The target is an N-acetyltransferase domain-containing protein from Gammaproteobacteria, possibly a single domain of it, and the binder is a 125-residue nanobody.

Target sequence: MEITIRLIETESIEDKGIFETLFREYLSGFSVELDLSVIAQLFALPYLHGFISFVDNKPAGFAVCFESFSTYRAQRVMNIHDFMVSDNFRGKGVGKAQLNGIEQYCRDNDYLKITLEVGDDNVAAKKLYSSLDYEDYRLVLKGQQHWQKYLN

Starting nanobody: QVQLVETGGGLVQAGGSLRLSCAASGRTSSLPIMAWFRQAPGTEREFVALINKSGDAQYADSVKGRFVISRDNDKNMAYLQMNSLKSEDTAIYYCGATKDYIISTSVSPSLFDYWGQGTQVTVSS

Modelled complex:
Amino acid sequence: MEITIRLIETESIEDKGIFETLFREYLSGFSVELDLSVIAQLFALPYLHGFISFVDNKPAGFAVCFESFSTYRAQRVMNIHDFMVSDNFRGKGVGKAQLNGIEQYCRDNDYLKITLEVGDDNVAAKKLYSSLDYEDYRLVLKGQQHWQKYLN
Amino acid sequence: QVQLVETGGGLVQAGGSLRLSCAASGRTSSLPIMAWFRQAPGTEREFVALINKSGDAQYADSVKGRFVISRDNDKNMAYLQMNSLKSEDTAIYYCGATKDYIISTSVSPSLFDYWGQGTQVTVSS
Repeated sequence: MEITIRLIETESIEDKGIFETLFREYLSGFSVELDLSVIAQLFALPYLHGFISFVDNKPAGFAVCFESFSTYRAQRVMNIHDFMVSDNFRGKGVGKAQLNGIEQYCRDNDYLKITLEVGDDNVAAKKLYSSLDYEDYRLVLKGQQHWQKYLN
Repeated sequence: QVQLVETGGGLVQAGGSLRLSCAASGRTSSLPIMAWFRQAPGTEREFVALINKSGDAQYADSVKGRFVISRDNDKNMAYLQMNSLKSEDTAIYYCGATKDYIISTSVSPSLFDYWGQGTQVTVSS
């Protein structure tokens, strides 16, 4: 079983088509219809880093990542916003391989760290992330809070 | 696009050494993996070694301990140091490159987007 991870080239018609198919599957799990204008807007963002995973050259999953910058460390930070493994490829280690590939990309490009958000009740995802040495931000940086205000 | 050019092939006696070089040109900033493959007459192209930008390498079992792959990211070069050469190492050696990160231990030619023209290595007894 051959597993590869590709950084999406936003000008690639092929990469975009593969992403659309996977993203449609992902959204169907939330009973959300795909809006193609969202993909067009997403691919126009200069800080987007999208990834597609392949198993034996067949599309198997994707990640939508956005970069930011740590002014304290003068290094970029990669946030994994959406993370998906296709139903046809679950239970085959694709999720772990996808994380390893994103990590290798980040190491190659001198990123400081990778961040993500996981639901408190998502035991399977938390186990996966822990197995790759991800840690709960709240436990490491005591006293820091994340606040928000909706503007709509 | 990426162009790959191999050099350093030639004739060598068994037990000898050769060093192959692969120069990449063009859009080389998107080459996470560079690799060497080889093909003997009447066989399929087979994996020899690969290396990522961080210098982590993976080898075919048949060459472990004898061959060393290395990479110079600034010069867009990959190298294959071949030591303790055997007659079965006789082949055309191809440099390959891909824009994909390879996570599995299984590595086939189909994973690679770009190829050089090859350089002949002949090991005489």

The site joins the target's first strand, around Ile3 to Arg6, with nearby loops and a helix face running from Ala97 to Asp108. The nanobody reaches it mainly through its CDR3 loop, helped by CDR2. Numbering is sequential along each chain, without an antibody scheme, and mutations are always the binder's. All structures and binding outcomes here are computed predictions, not measurements. Each mutant is built on and compared with the working design, the best so far.

Is the S54K/S104T mutant predicted to bind worse than the starting design?

Result: Yes, far worse. In CDR2, Ser54 hydrogen-bonds to target Gln104 and Asp108; lysine trades those bonds for one to the Arg107 backbone. In CDR3, Thr104 still lies against target Glu2 and Ile3 but loses serine's hydrogen bonds to the Ile3 backbone. Either loss could contribute.

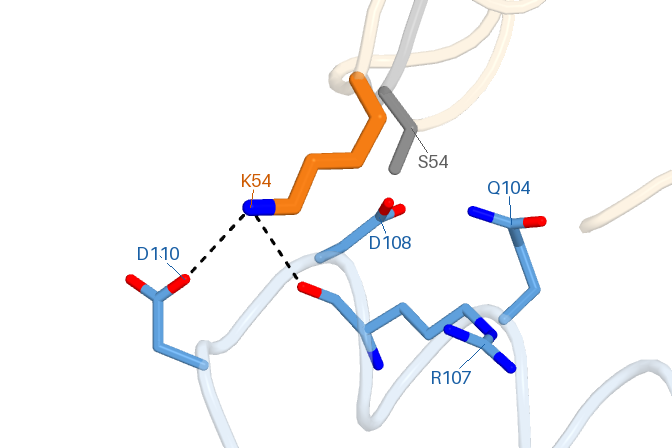
S54K near target Gln104, Arg107, Asp108 and Asp110, with the old side chain gray, the new one orange and target residues blue. Dashes in these pictures mark polar contacts in a single prediction; the text counts only contacts that most of the models share.

After R27T/I102L, is the binder expected to attach better than before?

Result: No, far less well, and no reliable pose emerges. Arg27 in CDR1 has no steady target contact, and Ile102 in CDR3 only grazes target Ile3 and Thr4, so the contacts do not explain the drop.

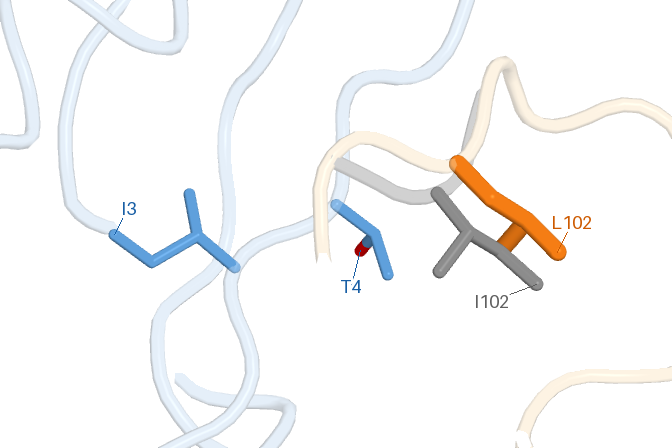
I102L beside target Ile3 and Thr4.

Does Q58R/K99R tend to improve or spoil predicted binding?

Result: It tends to improve it, and both mutations enter the working design. Position 58 in CDR2 makes no steady contact either way. In CDR3, Arg99 keeps lysine's salt bridge to target Glu9, adds one to Asp15 and hydrogen-bonds to the Leu7 backbone, despite the like charge of Arg6 nearby. Its broad guanidinium group plausibly serves several partners at once. Binder Arg27 and Ser30 also engage Glu9 now.

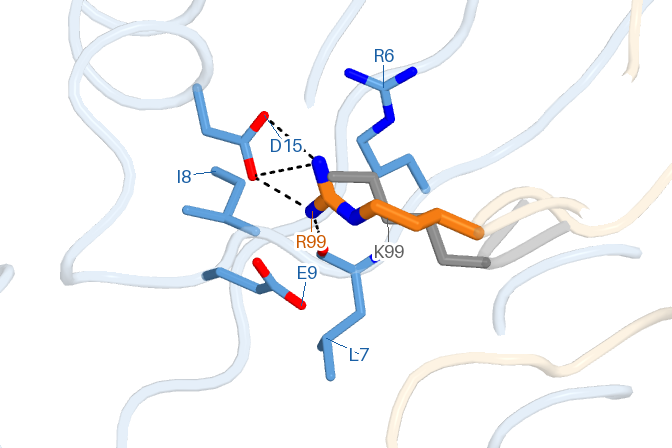
K99R among target Arg6, Leu7, Glu9 and Asp15.

What does N52L/Y101R/I102K/L111I do to modelled binding?

Result: It weakens it greatly, leaving no trustworthy pose. Tyr101 had rested on target Gln104, Tyr105 and Asp108, and Leu111 on Glu2 and Thr4, while Asn52 and Ile102 made only glancing contact. Two new positive charges near target Arg6 may be unwelcome, but the four mutations cannot be separated.

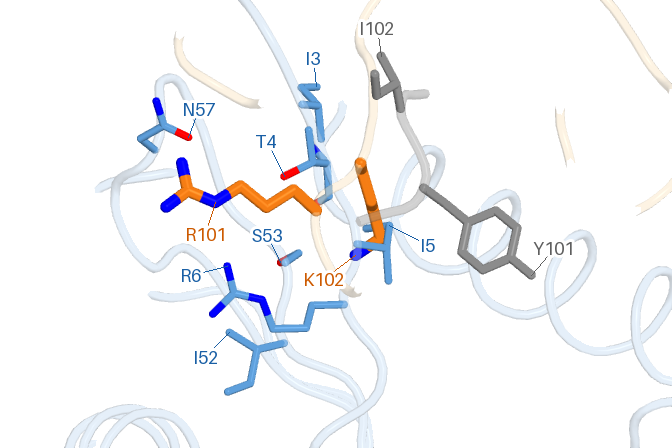
Y101R and I102K, laid onto the earlier pose, near target Ile3, Thr4, Ile5 and Arg6.

What does R99H/S104V do to the binder's predicted affinity?

Result: It lowers it sharply, again without a dependable pose. Histidine is shorter than arginine and mostly neutral, so it probably cannot bridge target Glu9 and Asp15. Valine lacks the hydroxyl that serine offers the target's Ile3 backbone.

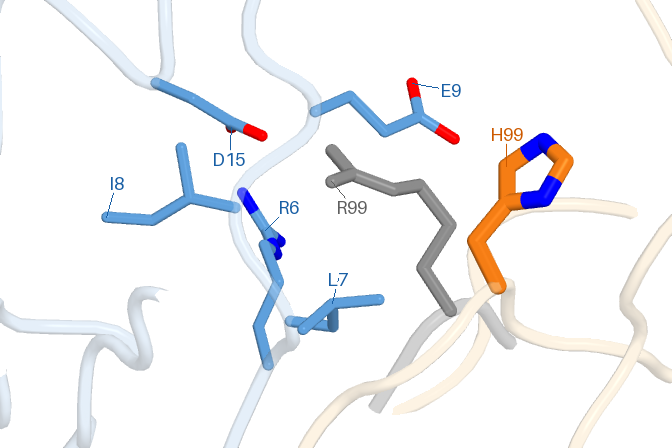
R99H, laid onto the earlier pose, near target Arg6, Glu9 and Asp15.

Is the D56Q/Y101I/S104Y/S108H mutant predicted to bind worse than the working design?

Result: Yes, much worse. Gln56 gains a hydrogen bond to target Gln104, but Ile101 cannot make tyrosine's bond to Asp108. Bulky Tyr104 reaches target Ala97 and Asn100, binder positions 103 and 104 both lose backbone pairing with Ile3, and His108 keeps only part of serine's bonding to Glu2. CDR3 seems to loosen from the strand.

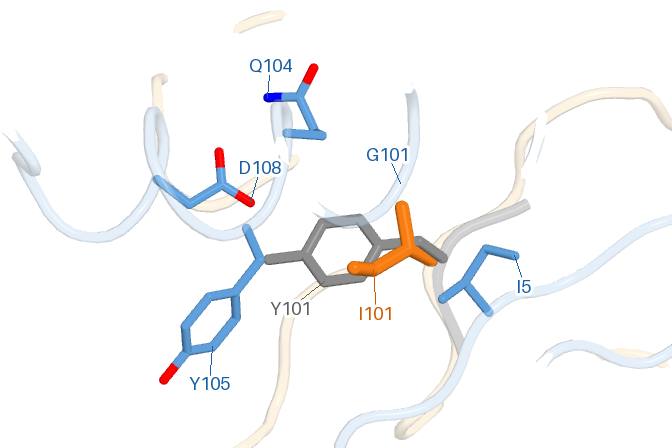
Y101I against target Ile5, Gln104, Tyr105 and Asp108.

With I33T/N52I/S54K/S104T, is the binder expected to attach better?

Result: Yes, it attaches better in the model, and all four mutations carry forward. Lys54 now forms a salt bridge with target Asp110, and Thr104 keeps a hydrogen bond to the Ile3 backbone. Thr33 has no steady contact, and Ile52 merely brushes target Gln104 and Asp108. S54K/S104T fared badly on the starting design, where both of those bonds were absent, so its effect evidently depends on the surrounding sequence.

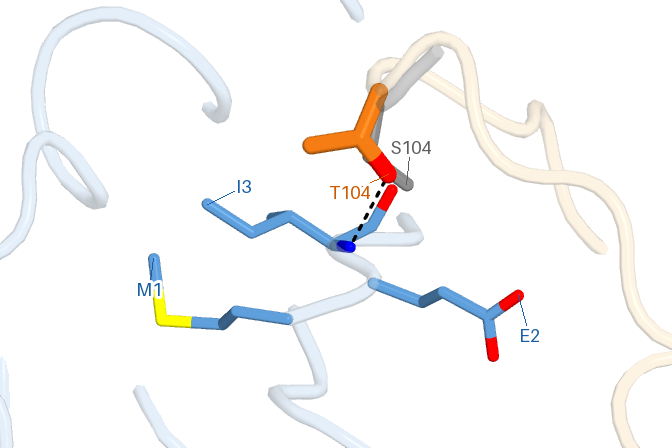
S104T beside target Met1, Glu2 and Ile3.

Does K54R/I103F tend to help or harm predicted binding?

Result: It harms it considerably. Arg54 keeps the positive charge but turns toward target Arg107, losing the Asp110 salt bridge. Ile103 sits between strand and helix, against target Ile3, Ile5, Ala97 and Asn100; phenylalanine keeps the backbone pairing but loses the packing on Ile3. Binder Ser106 and Ser110 also lose hydrogen bonds, suggesting that the larger ring displaces the loop.

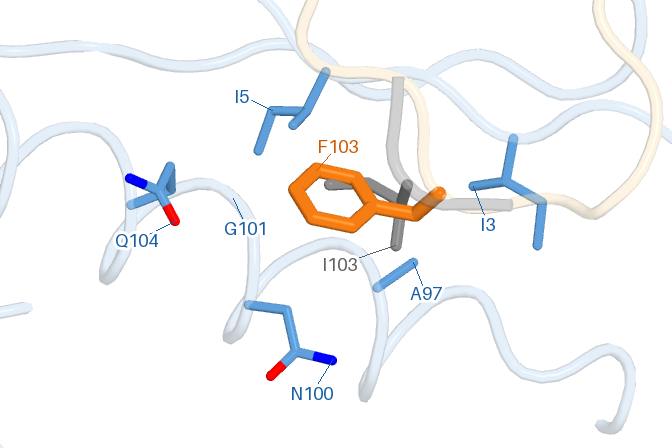
I103F among target Ile3, Ile5, Ala97 and Asn100.

What does D100K/L111F do to computed binding?

Result: It weakens it severely. Asp100 hydrogen-bonds to target Thr4 and forms a salt bridge with Arg6. Lysine loses both and sets a positive charge beside that arginine, a likely penalty. Phe111 extends to target Asn57, but binder Ser108 loses its backbone bond to Glu2.

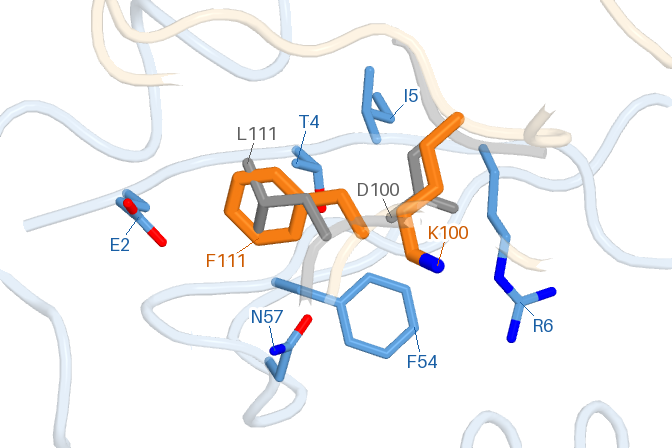
D100K and L111F near target Glu2, Thr4, Arg6 and Asn57.

What does I102L/S106M do to predicted affinity?

Result: It lowers it a great deal. Leu102 touches target Thr4 just as isoleucine does, while Met106 stays against Glu2 but loses serine's hydrogen bond. That bond may matter, though both mutants containing I102L fare badly, so the loop may also prefer a β-branched residue at 102.

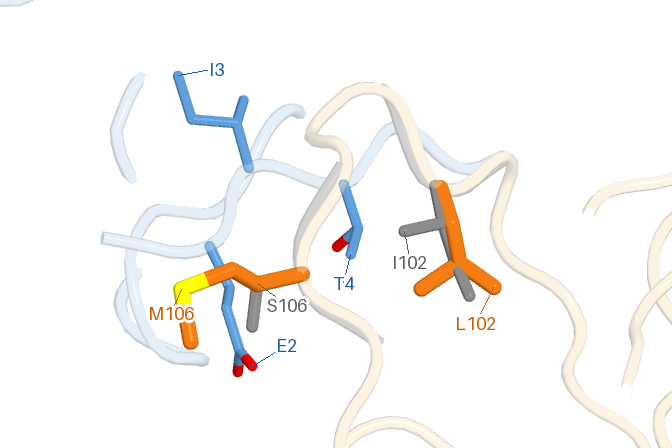
I102L and S106M beside target Glu2, Ile3 and Thr4.

Is the K54I/Y101L mutant a worse binder in the model?

Result: Yes, worse. Ile54 gives up the salt bridge to target Asp110 and the backbone bond to Asp108. Leu101 preserves backbone pairing with target Ile5 and still rests on the helix, but has no hydroxyl for Asp108. Hydrophobic contact alone seems a poor substitute at this acidic patch.

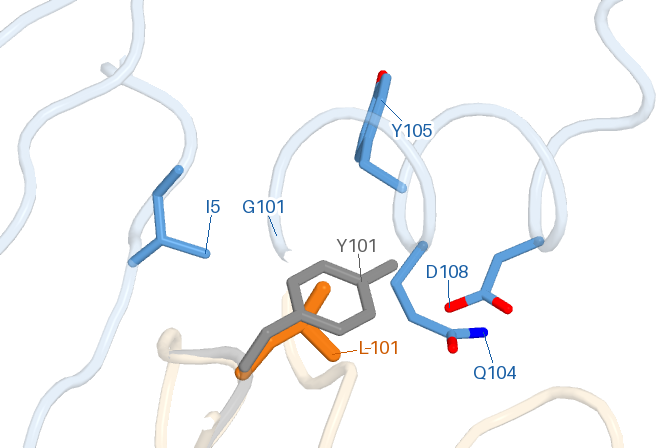
Y101L against target Ile5, Gln104, Tyr105 and Asp108.

After K54G/R99M/I103V/S110N, is attachment predicted to improve?

Result: No, the binder is expected to attach less well. Gly54 and Met99 give up the salt bridges to target Asp110, Glu9 and Asp15. The smaller Val103 keeps its backbone pairing but packs only against target Ala97, while Asn110 retains the backbone bond to Asn57. Lost charge pairing and a looser fit could both contribute.

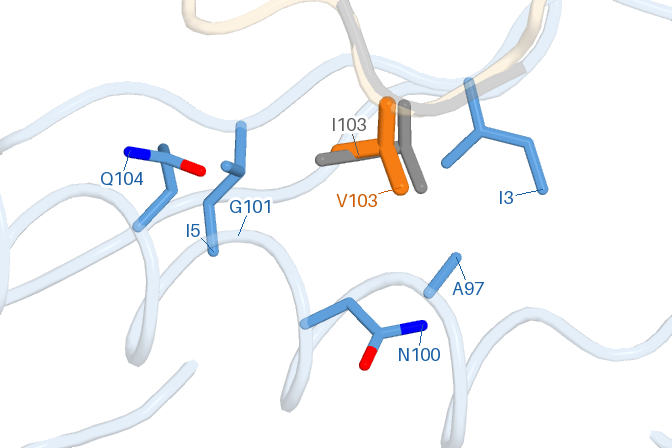
I103V among target Ile3, Ile5, Ala97 and Asn100.

Does P32Y/Y101H/S106G/S110V tend to improve or spoil modelled binding?

Result: It spoils it badly. Tyr32 in CDR1 gains a hydrogen bond to target Asp108, but His101 loses that partner along with Tyr105, and binder Lys54 lets go of Asp110. Gly106 drops the bond to target Glu2, while Val110 keeps its backbone bond to Asn57. The one new bond apparently cannot repay the losses.

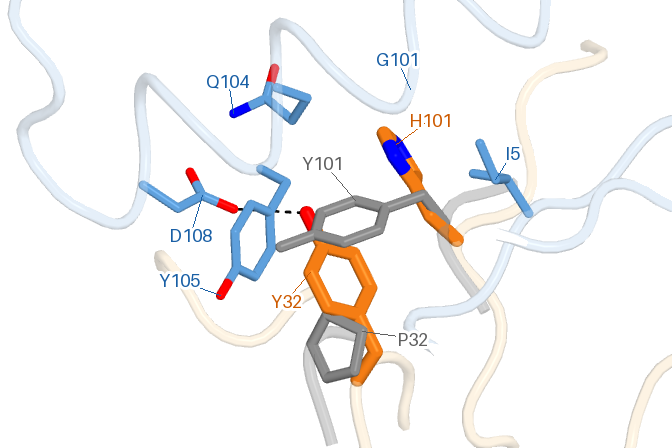
Y101H and P32Y near target Gln104, Tyr105 and Asp108.

What does S30I/T105S do to predicted binding?

Result: It strengthens it, and both mutations join the working design. Neither new residue touches the target steadily, and Ile30 in CDR1 even gives up a hydrogen bond to Glu9. However, binder Ile52 now packs against target Asp108, and Lys53 hydrogen-bonds to Asp108 and Asn109. The benefit may be indirect, through how the loops settle.

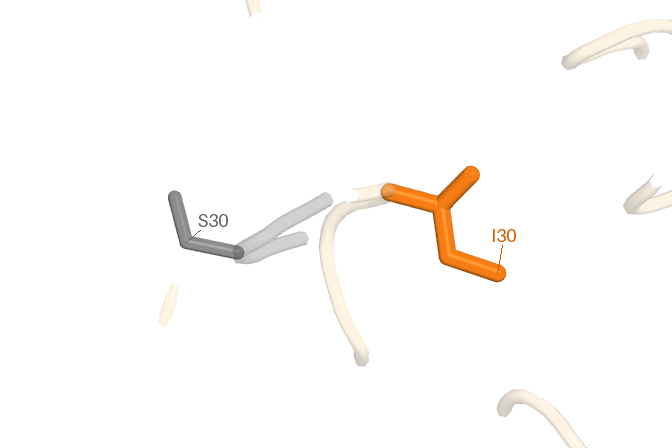
S30I, with the old binder laid onto the new pose and no target residue close enough to draw.

What does I103H/T104I/S110L/D113V do to computed affinity?

Result: It lowers it steeply. His103 puts a polar ring in a largely hydrophobic spot and loses contact with target Ile5, while Ile104 loses the hydrogen bond to Ile3. These are the likelier causes, since Leu110 retains its backbone bond to target Asn57 and Asp113 had only skimmed Arg6.

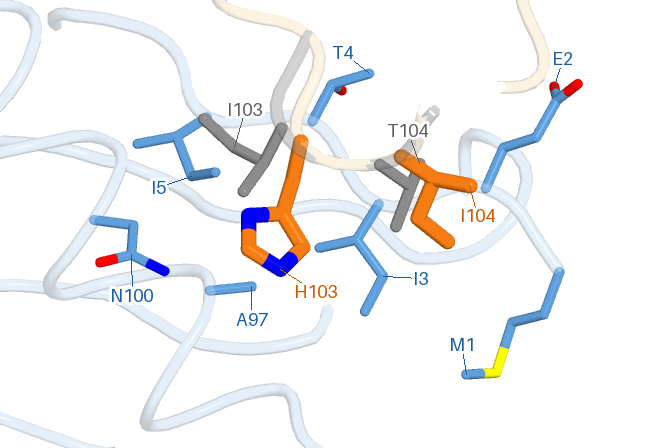
I103H and T104I near target Glu2, Ile3, Ile5 and Ala97.

Is the R99K/L111F mutant predicted to bind worse than the working design?

Result: Yes, far worse. Lys99 keeps the salt bridges to target Glu9 and Asp15 but loses the bond to the Leu7 backbone, so charge alone may not suffice. Phe111 again reaches target Asn57, and binder Ser108 loses its hydrogen bonds to Glu2. Either mutation could be responsible.

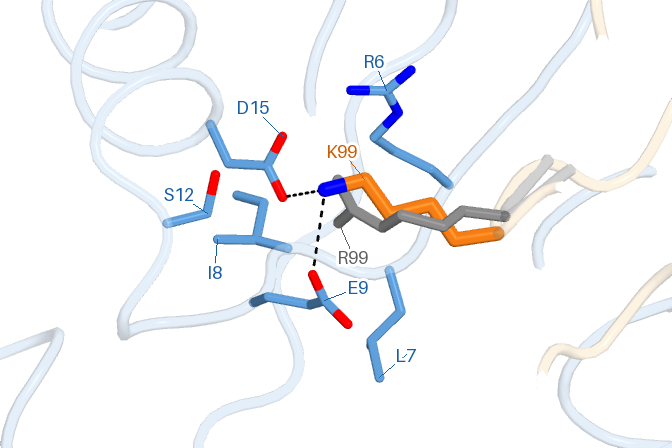
R99K among target Arg6, Leu7, Glu9 and Asp15.

With D100E/L111Y, is the binder expected to attach better than before?

Result: No, less well. Glu100 retains the bonds to target Thr4 and Arg6, trading contact with Ile5 for Phe54. Tyr111 hydrogen-bonds to target Glu2 while binder Ser108 stops doing so. Every aromatic tried at 111 coincides with Ser108 losing hold, which suggests crowding.

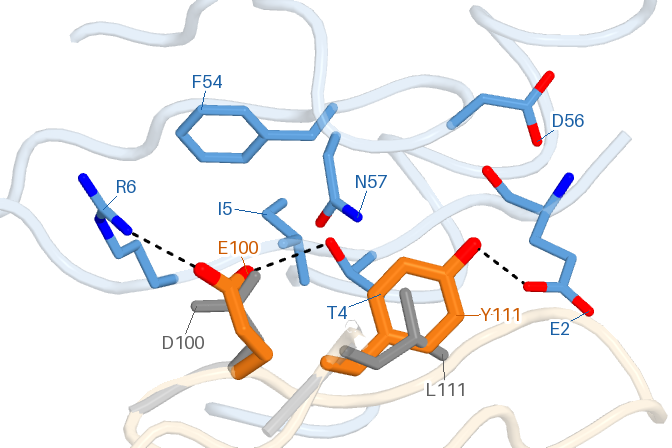
D100E and L111Y near target Glu2, Thr4, Arg6, Phe54 and Asn57.

Does Y101I/T104I tend to improve or spoil predicted binding?

Result: It spoils it greatly. Both isoleucines make backbone hydrogen bonds with the target strand, but the hydroxyls that served target Asp108 and the Ile3 backbone are gone. Binder Ile52 and Lys53 also lose contact with Asp108, hinting that Tyr101 helps seat CDR2.

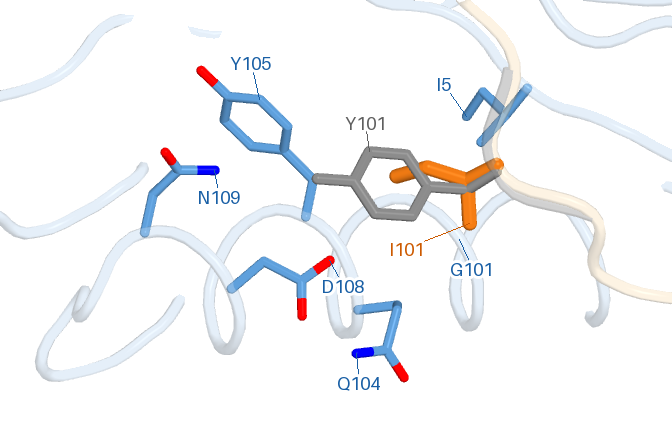
Y101I near target Ile5, Gln104, Tyr105 and Asp108.

The best design overall carries S30I/I33T/N52I/S54K/Q58R/K99R/S104T/T105S. It is predicted to bind far better than the starting nanobody, with a confidently modelled interface.

Final nanobody: QVQLVETGGGLVQAGGSLRLSCAASGRTSILPTMAWFRQAPGTEREFVALIIKKGDARYADSVKGRFVISRDNDKNMAYLQMNSLKSEDTAIYYCGATRDYIITSSVSPSLFDYWGQGTQVTVSS

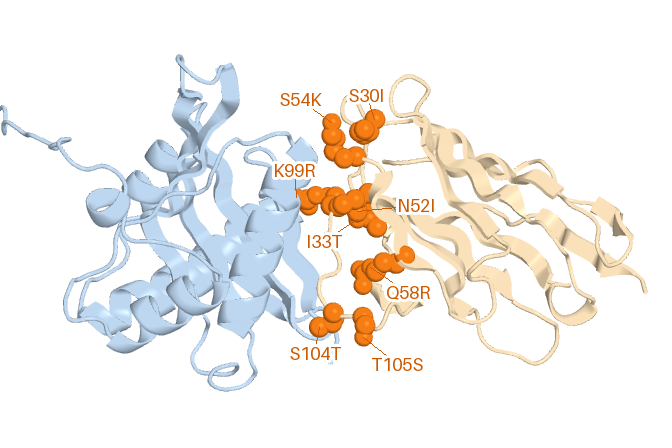
The final complex, with the target pale blue, the binder pale orange and side chains that differ from the start as orange spheres.

What, then, does this target want? Because the mutations come in groups, each preference is an inference. The predictions favor a CDR3 that pairs with the target's first strand, through the backbones of Tyr101 with target Ile5 and Ile103 with target Ile3. Position 101 suits a ring whose hydroxyl reaches target Asp108, and 103 a medium-sized hydrophobic side chain between strand and helix. Small hydroxyl-bearing residues at 104, 106 and 108 serve target Ile3 and Glu2, with Ile102 and Leu111 resting on Thr4.

Around this core, the predictions favor matched charges: binder Arg99 for target Glu9 and Asp15, Asp100 for Arg6, and Lys54 for Asp110, with Ile52 and Lys53 against Asp108. They disfavor a positive charge at 100, aromatic rings at 103 or 111, replacing Tyr101, and hydrophobic substitutes for those small polar residues.